The target is plant (Embryophyta) prefoldin subunit 5.

Target sequence: MATPAAMVEEISKLSVEQLRQVKEQVDGEVSVLQDSLNNIRTAANRFEMASKSLNMLSTQPAGKKMLVPLTASLYASGTLANTDHVLVDVGTGYFIEKSLPEGKDYCERKIKFLKENHQKLVEVASGKQNAAEQISMVLQAKMRQPSSPQRS

Starting binder: MTIAEKFRRSTILAILRIQLQELEEMLYDLEERAAEGKENGNDEKIAKEIKKEMKELDEMIKALE

The predicted pose of the binder on its target:
Amino acid sequence: MATPAAMVEEISKLSVEQLRQVKEQVDGEVSVLQDSLNNIRTAANRFEMASKSLNMLSTQPAGKKMLVPLTASLYASGTLANTDHVLVDVGTGYFIEKSLPEGKDYCERKIKFLKENHQKLVEVASGKQNAAEQISMVLQAKMRQPSSPQRS
Amino acid sequence: MTIAEKFRRSTILAILRIQLQELEEMLYDLEERAAEGKENGNDEKIAKEIKKEMKELDEMIKALE
């Protein structure tokens, strides 16, 4: 949207019915953006836990048998003889092999990327929440005035 | 353009831009392997699919801008 003042001027020209329709739409858009923010936060937390798991994996003795599901994107194979490498899901269920230091760098890069995108989307969502509040205020003002004065 | 259309456009653009950036990050690891000479045939196939999706998203973004 351009400016708050330009938006308020434009919505002030709308009828009550038009304002209700715009309010419902904007509320739905805020909900969609909030769902995206939650997904981004969850992904960042998973990569943070994966980074911690990679640190633990690097300290395990060789030959210990285990399957370590580090994240949805990272798995270690069935024996610790292979603790020097992990498999990384690049986003389509396709895995590539990375060393433990490369895997940690991958997690740190993904965390930074996700946090940056989270902040950008927060700003968009916050702007739409403010717009929804302004629409509600204009709607309430219009509903109070058109028919209310004829009562005592 | 109506104020309702302006709100919808801005929301769709924000989502599409995030999705495009996600694809760019996915492609980064595959292209790094190719630059090191470690690319295999599956890497190339997946990278081509990602690039196709990126092109489609970029066209959708430009149509809405």
């Amino acid at each position: 949207m351009a400016t708050p003042a330009a938006m308020v001027e434009e919505i002030s020209k709308l009828s009550v019915e038009q304002l209700r329709q715009v309010k419902e739409q904007v509320d739905g858009e805020v909900s969609v953006l909030q769902d995206s923010l939650n997904n981004i936060r969850t992904a960042a937390n998973r990569f943070e836990m994966a980074s911690k798991s990679l640190n633990m994996l690097s300290t395990q003795p060789a030959g210990k048998k285990m399957l370590v599901p580090l994240t949805a994107s990272l798995y270690a194979s069935g024996t610790l003889a292979n603790t020097d490498h992990v498999l990384v899901d690049v986003g389509t269920g396709y895995f590539i092999e990375k060393s433990l230091p490369e895997g940690k760098d991958y997690c740190e890069r993904k965390i930074k990327f996700l946090k940056e995108n989270h902040q950008k989307l927060v700003e968009v969502a916050s702007g739409k929440q403010n717009a929804a509040e302004q629409i509600s205020m204009v709607l309430q003002a219009k509903m109070r005035q058109p028919s209310s004065p004829q009562r005592s | 353009m109506t104020i309702a259309e302006k709100f919808r456009r801005s929301t769709i653009l924000a989502i599409l831009r995030i999705q495009l950036q996600e694809l760019e990050e996915m492609l980064y690891d595959l292209e790094e392997r190719a630059a090191e000479g470690k690319e295999n045939g599956n890497d190339e196939k997946i990278a081509k699919e990602i690039k196709k999706e990126m092109k489609e998203l970029d066209e959708m973004i430009k149509a809405l801008e």

All structures and binding effects described here are computed predictions, and nothing has been measured.

## Round 1: Position 8

The binder's R8 hydrogen-bonds to the target's E29 through a backbone atom. What happens with R8K?

Affinity is expected to stay about the same. Lysine keeps the bond, which probably needs no particular side chain. The starting binder remains the parent, the best design so far, on which each round builds.

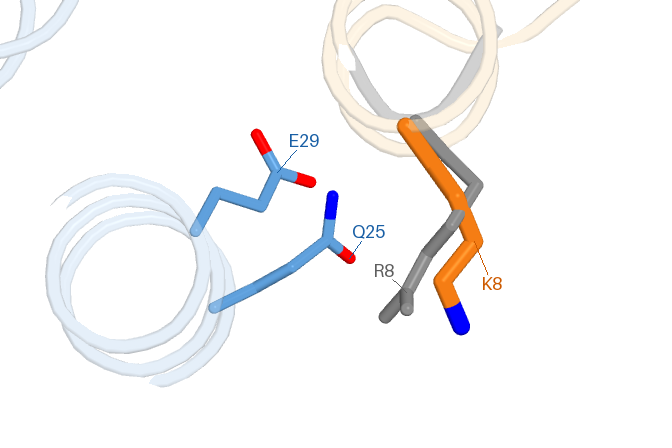
R8K beside the target's Q25 and E29, with the old side chain gray, the new one orange and target residues blue. Only one of the repeated predictions is pictured each time, with dashes for its possible hydrogen bonds; the text counts only contacts that most of the models share.

## Round 2: Position 2

The binder's T2, in a loop, only grazes the target's E10. Does T2S matter?

No real change in affinity is predicted. Serine grazes E10 too, suggesting that threonine's methyl group contributes little. The parent keeps T2.

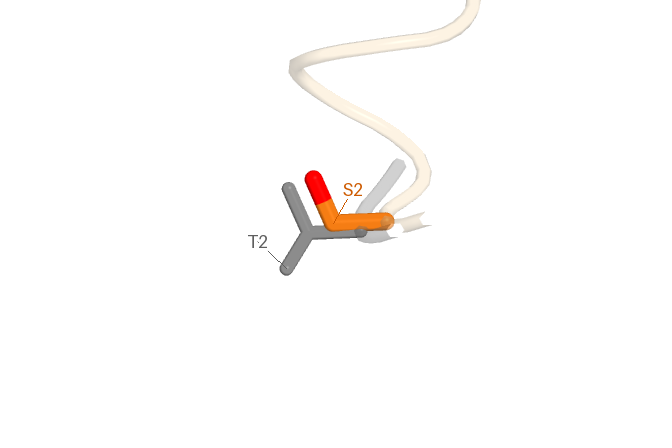
T2S, with no target residue near enough to draw.

## Round 3: Position 32

On the binder's first helix, E32 brushes the target's K98. What does removing its charge with E32V do?

The swap is expected to leave affinity much as it was, and is dropped. Valine finds no steady partner, so the original contact was probably marginal.

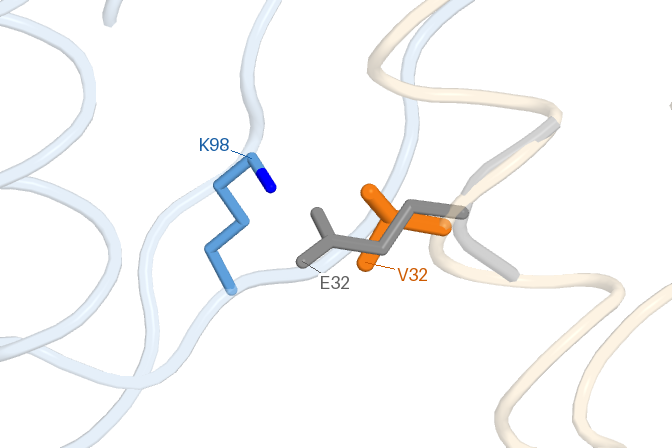
E32V near the target's K98.

## Round 4: Both helices

In the binder, I15 skims the target's V32, M26 lies against its V90, G91 and T92, and I46 rests on its Y94, while E53 has no steady partner. How does I15L/M26Q/I46F/E53R fare?

It is expected to enhance affinity and becomes the parent. L15 meets the target's L33, and F46 spans its G91 and Y94. Q26 keeps V90 and G91, R53 stays unengaged, and the binder's N40 loses a hydrogen bond to Y94. Fuller hydrophobic packing may explain the gain, though no single swap can be credited.

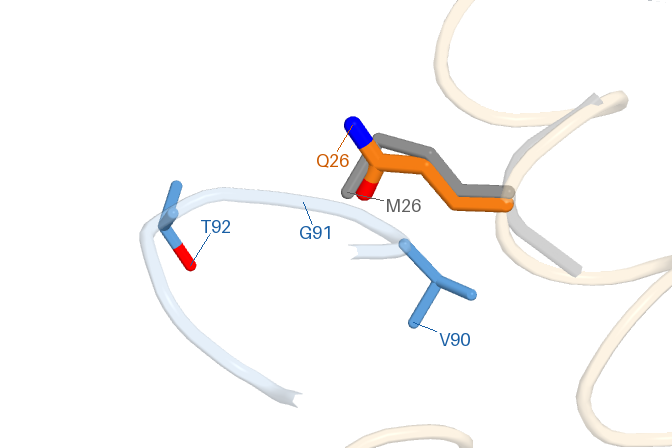
M26Q against the target's V90, G91 and T92.

## Round 5: Charged side chains

Besides R8 with its backbone bond, the binder has E25 pairing with the target's R109 and touching its F113, E36 near the like-charged E102, and D43 hydrogen-bonding to Y94. What comes of R8Y/E25T/E36K/D43Q?

Predicted affinity hardly moves, and the parent stands. Y8 keeps the backbone bond and K36 forms a salt bridge with the target's E102, but T25 gives up R109 and Q43 loses the bonds to Y94. Gains and losses may cancel.

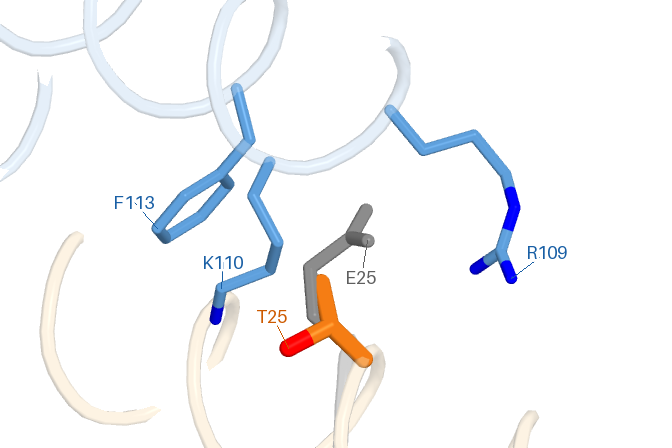
E25T with the target's R109, K110 and F113.

## Round 6: Along the first helix

The binder's L15 sits against the target's L33, E25 against R109 and F113, R33 against I96, and E36 near E102. Where does L15E/E25M/R33V/E36I lead?

This set is expected to reduce affinity and is discarded. M25 lies along the target's R109, K110 and F113, V33 retains I96, and I36 has no steady contact. E15 loses L33, and the binder's R8 and T11 lose contacts with the target's E29. A charge placed in a hydrophobic patch is a plausible cause.

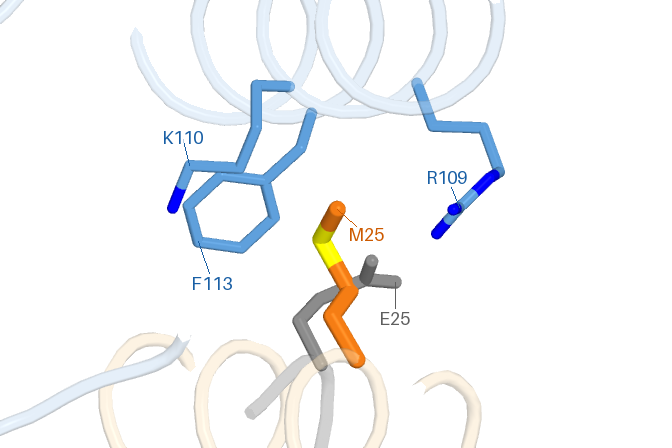
E25M beside the target's R109, K110 and F113.

## Round 7: Positions 14, 25, 43 and 46

The binder's A14 touches the target's V124, E25 pairs with R109, D43 bonds to Y94, and F46 covers G91 and Y94. What should we expect from A14G/E25L/D43Q/F46T?

A large reduction in affinity is predicted, so the parent stays. G14 and T46 scarcely reach the target, L25 exchanges the salt bridge for packing on the target's K110, and Q43 keeps only part of the bonding to Y94. Lost packing at 14 and 46 may be responsible, and glycine also tends to loosen helices.

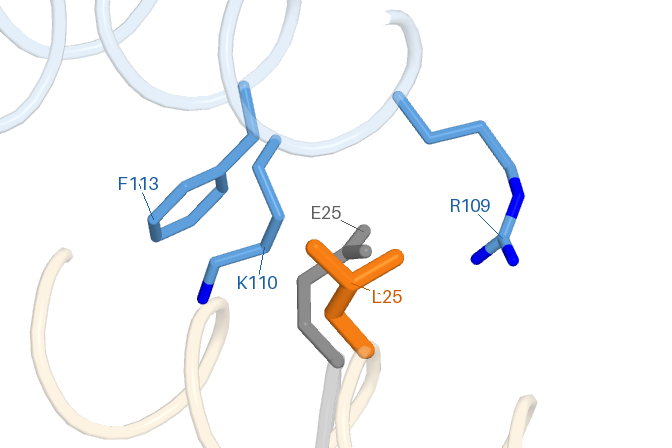
E25L among the target's R109, K110 and F113.

## Round 8: Positions 7, 18, 33 and 42

The binder's F7 nestles among the target's M7, V22, V26, A131 and I135. I18 meets the target's N117 and L121, R33 its I96, and N42 its Y94. How about F7L/I18V/R33E/N42S?

Affinity is expected to hold roughly level, and nothing is adopted. V18, E33 and S42 keep their partners, while the binder's D29 shifts a salt bridge from the target's K98 to K110. L7 retains only a backbone bond to the target's K128, and the contacts do not explain why losing the ring's packing costs so little.

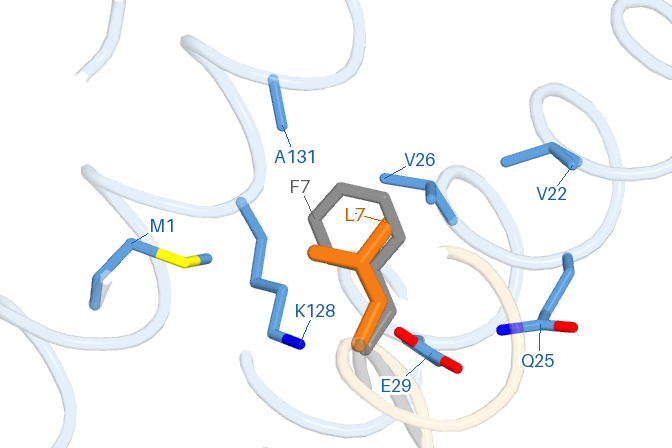
F7L amid the target's V22, V26, K128 and A131.

## Round 9: Positions 6, 25, 40 and 59

The binder's K6 and E25 form salt bridges with the target's E10 and R109, respectively. N40 just reaches the target's Y94, and E59 has no steady contact. What does K6R/E25M/N40T/E59R bring?

These swaps are expected to enhance affinity, giving a new parent. R6 keeps its bridge, and T40 and R59 remain peripheral. M25 lies across the target's R109, K110 and F113, where flexible methionine may suit an aromatic ring and the carbon stems of basic residues. E25M also appeared in round 6, however, so accompanying swaps matter.

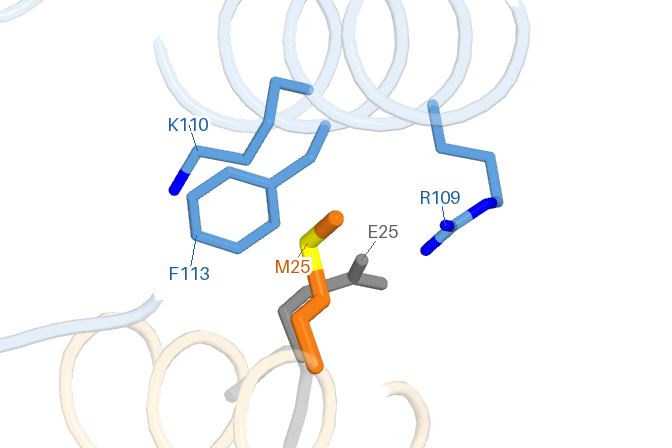
E25M across the target's R109, K110 and F113.

## Round 10: Position 22

The binder's E22 leans on the target's F113. Does the shorter acid in E22D make a difference?

Hardly any is predicted for affinity, and E22 stays. Aspartate keeps F113 and forms a salt bridge with the target's K110, which may gain little over contact with water.

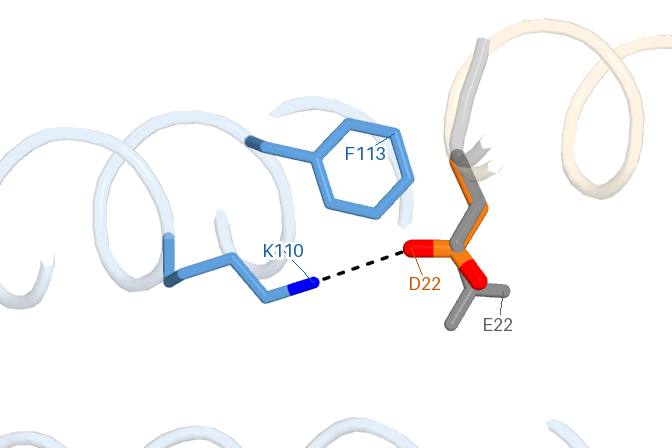
E22D with the target's K110 and F113.

## Round 11: Position 42

On the binder's second helix, N42 contacts the target's Y94. What follows when N42G removes the side chain?

Expected affinity is essentially unchanged, and the parent is retained. Glycine hardly reaches Y94, so this contact seems dispensable.

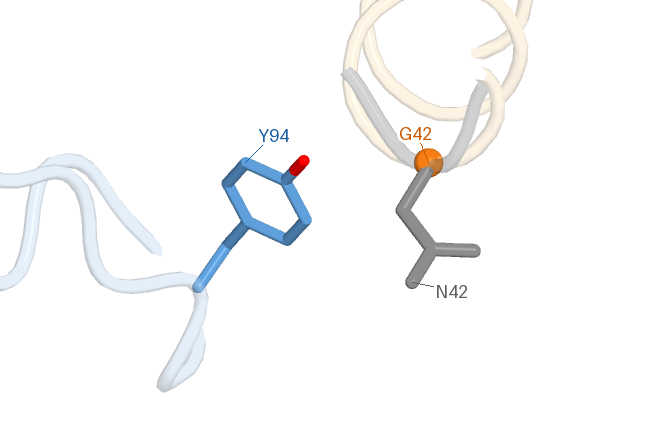
N42G next to the target's Y94.

## Round 12: Position 3

The binder's I3 rests against the target's M1 and E10. How does an aromatic ring, I3Y, compare?

It is expected to reduce affinity and is left behind. Tyrosine reaches the target's M7, E10 and I11, but the binder's R8 loses packing with the target's Q25, and L15 with L33. The bulkier ring may nudge the helix out of place.

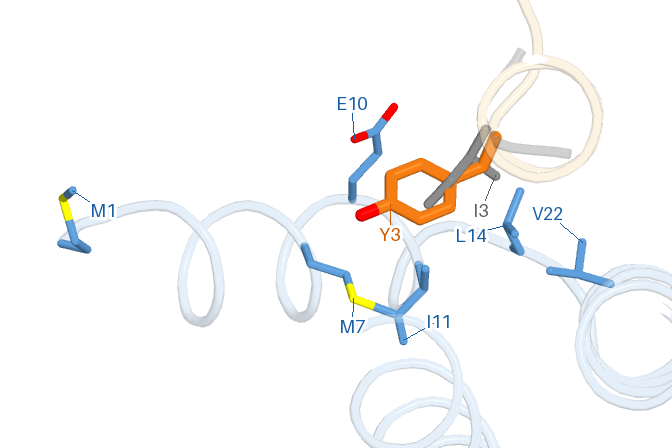
I3Y among the target's M7, E10 and I11.

## Round 13: Positions 3, 4, 43 and 46

The binder's I3 lies by the target's E10, A4 makes a backbone bond with Q25, and D43 and F46 hold Y94. What is the effect of I3E/A4Q/D43E/F46Y?

Affinity is predicted to fall sharply, and the set is rejected. Q4 gains a hydrogen bond to the target's Q21, Y46 bonds to its G91 and T92, and E43 keeps Y94. However, E3 brings a negative charge close to the target's E10. Repulsion, or the cost of stripping water from new polar groups, may outweigh those bonds.

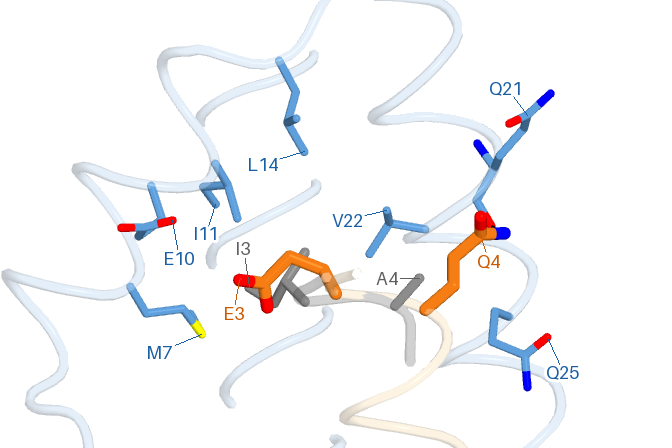
I3E/A4Q near the target's E10, Q21, V22 and Q25.

## Round 14: Positions 3, 21, 29 and 33

The binder's Q21 touches the target's F113 and bonds to N117, while D29 bridges to K98 and R109. With I3 on the target's E10 and R33 on its I96, what does I3V/Q21R/D29E/R33A do?

It is expected to have little effect on affinity, so the parent carries on. V3 and A33 still touch those partners, and E29 preserves the bridges. R21 keeps the N117 bond and pairs with the target's E116, though near its positive K120. The essential chemistry seems to survive.

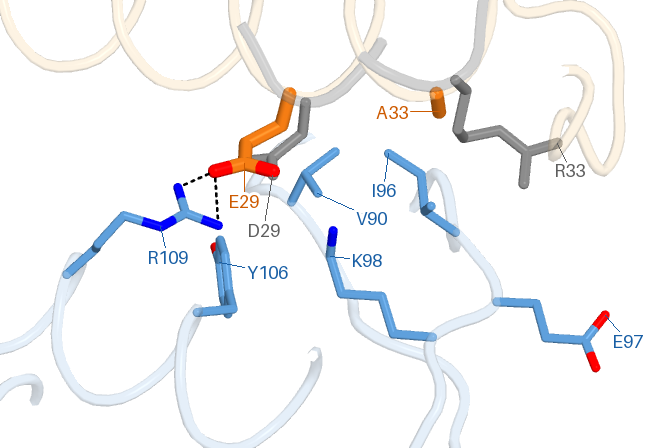
D29E/R33A with the target's I96, K98, Y106 and R109.

## Round 15: Positions 7, 18, 29 and 40

The binder's F7 sits among the target's V22, V26 and A131, and I18 against N117 and L121. D29 holds its bridges, and T40 skims the target's Y94. How does F7Y/I18R/D29A/T40F turn out?

Reduced affinity is expected, and the swaps are dropped. Y7 keeps the ring's contacts and F40 remains marginal. R18 leaves its partners for the target's I40, and A29 cannot bridge to K98 or R109. Either loss could explain the decline.

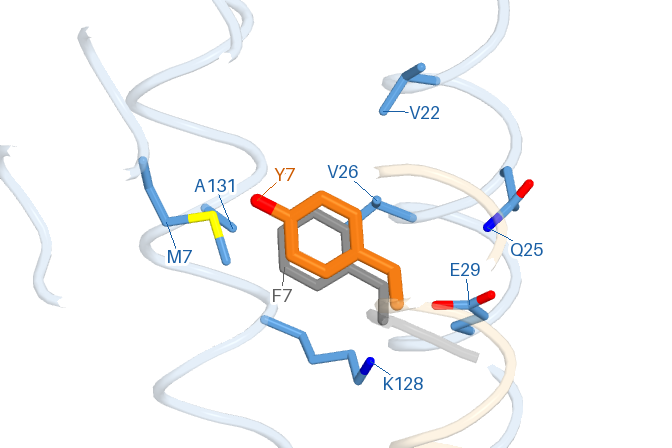
F7Y surrounded by the target's M7, V22, V26 and A131.

## Round 16: Position 21

The binder's Q21 both touches the target's F113 and hydrogen-bonds to its N117. What happens with Q21F?

This swap is expected to reduce affinity, so Q21 stays. Phenylalanine still meets F113 but cannot bond to N117. Since arginine kept that bond in round 14 with no overall penalty, a polar tip seems useful here.

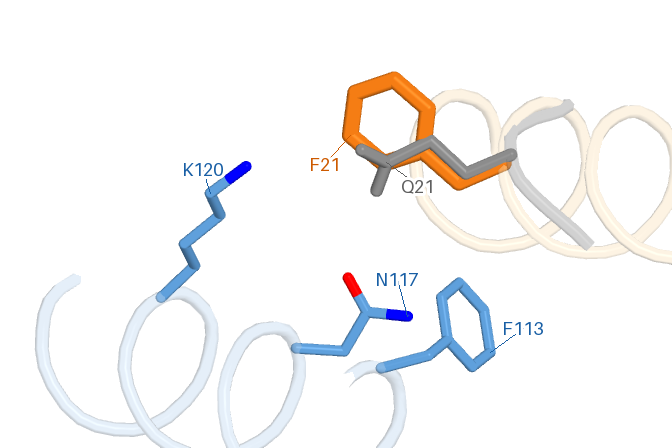
Q21F beside the target's F113, N117 and K120.

## Round 17: Position 14

Within the first helix, the binder's A14 lies against the target's V124. What does proline do there, in A14P?

It is expected to enhance affinity and joins the parent, although proline usually disrupts helices. P14 only brushes the target's L121 and V124, so its own contacts do not explain the gain. The binder's F7 adds packing with the target's I135, and T11 with K128, while R8 and L15 lose some. Perhaps the helix settles differently.

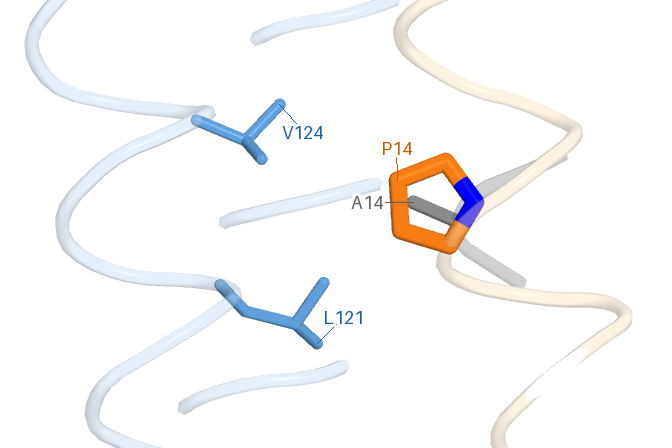
A14P near the target's L121 and V124.

## Round 18: Positions 3, 29, 36 and 43

The binder's I3 touches the target's E10, D29 bridges to K98 and R109, E36 sits near E102, and D43 bonds to Y94. What results from I3S/D29M/E36L/D43S?

Affinity is expected to drop greatly, and the parent is kept. The variant cannot be placed reliably on the target, so its contacts are unknown. Disturbing several widely spaced anchors together may be the cause.

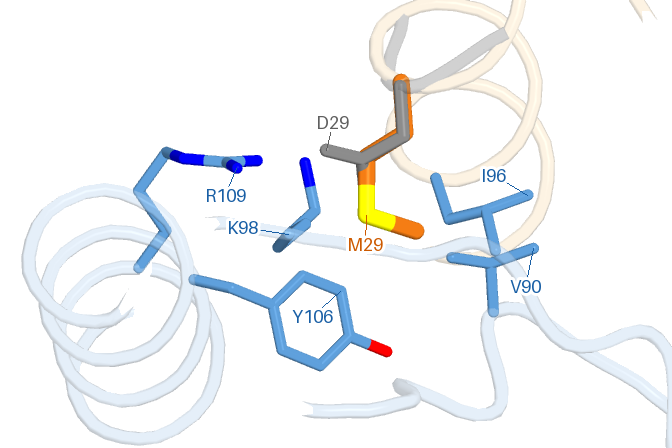
D29M, with the variant laid onto the parent's pose, near the target's V90, K98, Y106 and R109.

## What the predictions favor

The best design is the parent from round 17, carrying K6R/A14P/I15L/E25M/M26Q/N40T/I46F/E53R/E59R. Its predicted interface is confident, and its expected affinity is far above that of the starting binder.

Final binder: MTIAERFRRSTILPLLRIQLQELEMQLYDLEERAAEGKETGNDEKFAKEIKKRMKELDRMIKALE

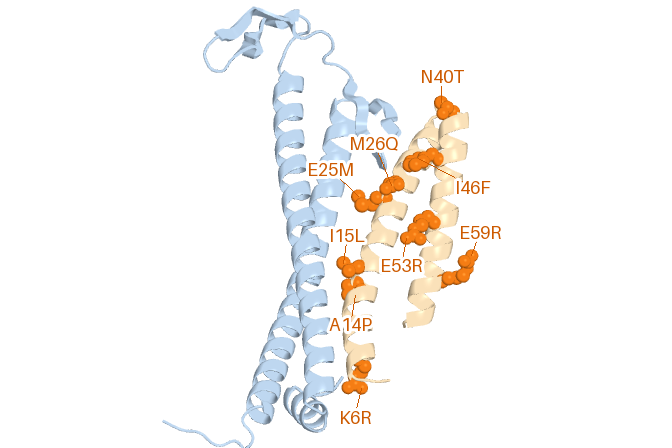
The final complex, with the target pale blue, the binder pale orange and side chains that differ from the start as orange spheres.

Near the start of the binder's first helix, the predictions favor a compact hydrophobic residue at 3 and a basic one at 6, both facing the target's E10. The binder's F7 fills a hydrophobic patch, though leucine is tolerated alongside other swaps. The binder's S10 and T11 bond to the target's K128 but go untested.

Further along, they favor proline at 14, aliphatic residues at 15 and 18 by the target's L121, a hydrogen-bonding side chain at 21 for its N117, methionine at 25 over its F113, and an acid at 29 between its K98 and R109. On the second helix, the favored design uses D43 and F46 to hold the target's Y94.

The clearest things to avoid are tyrosine at binder position 3 and phenylalanine at 21, each tested alone. Grouped swaps also cast doubt on an acid at 3, charges at 15 or 18, glycine at 14, a neutral residue at 29, and threonine or tyrosine at 46.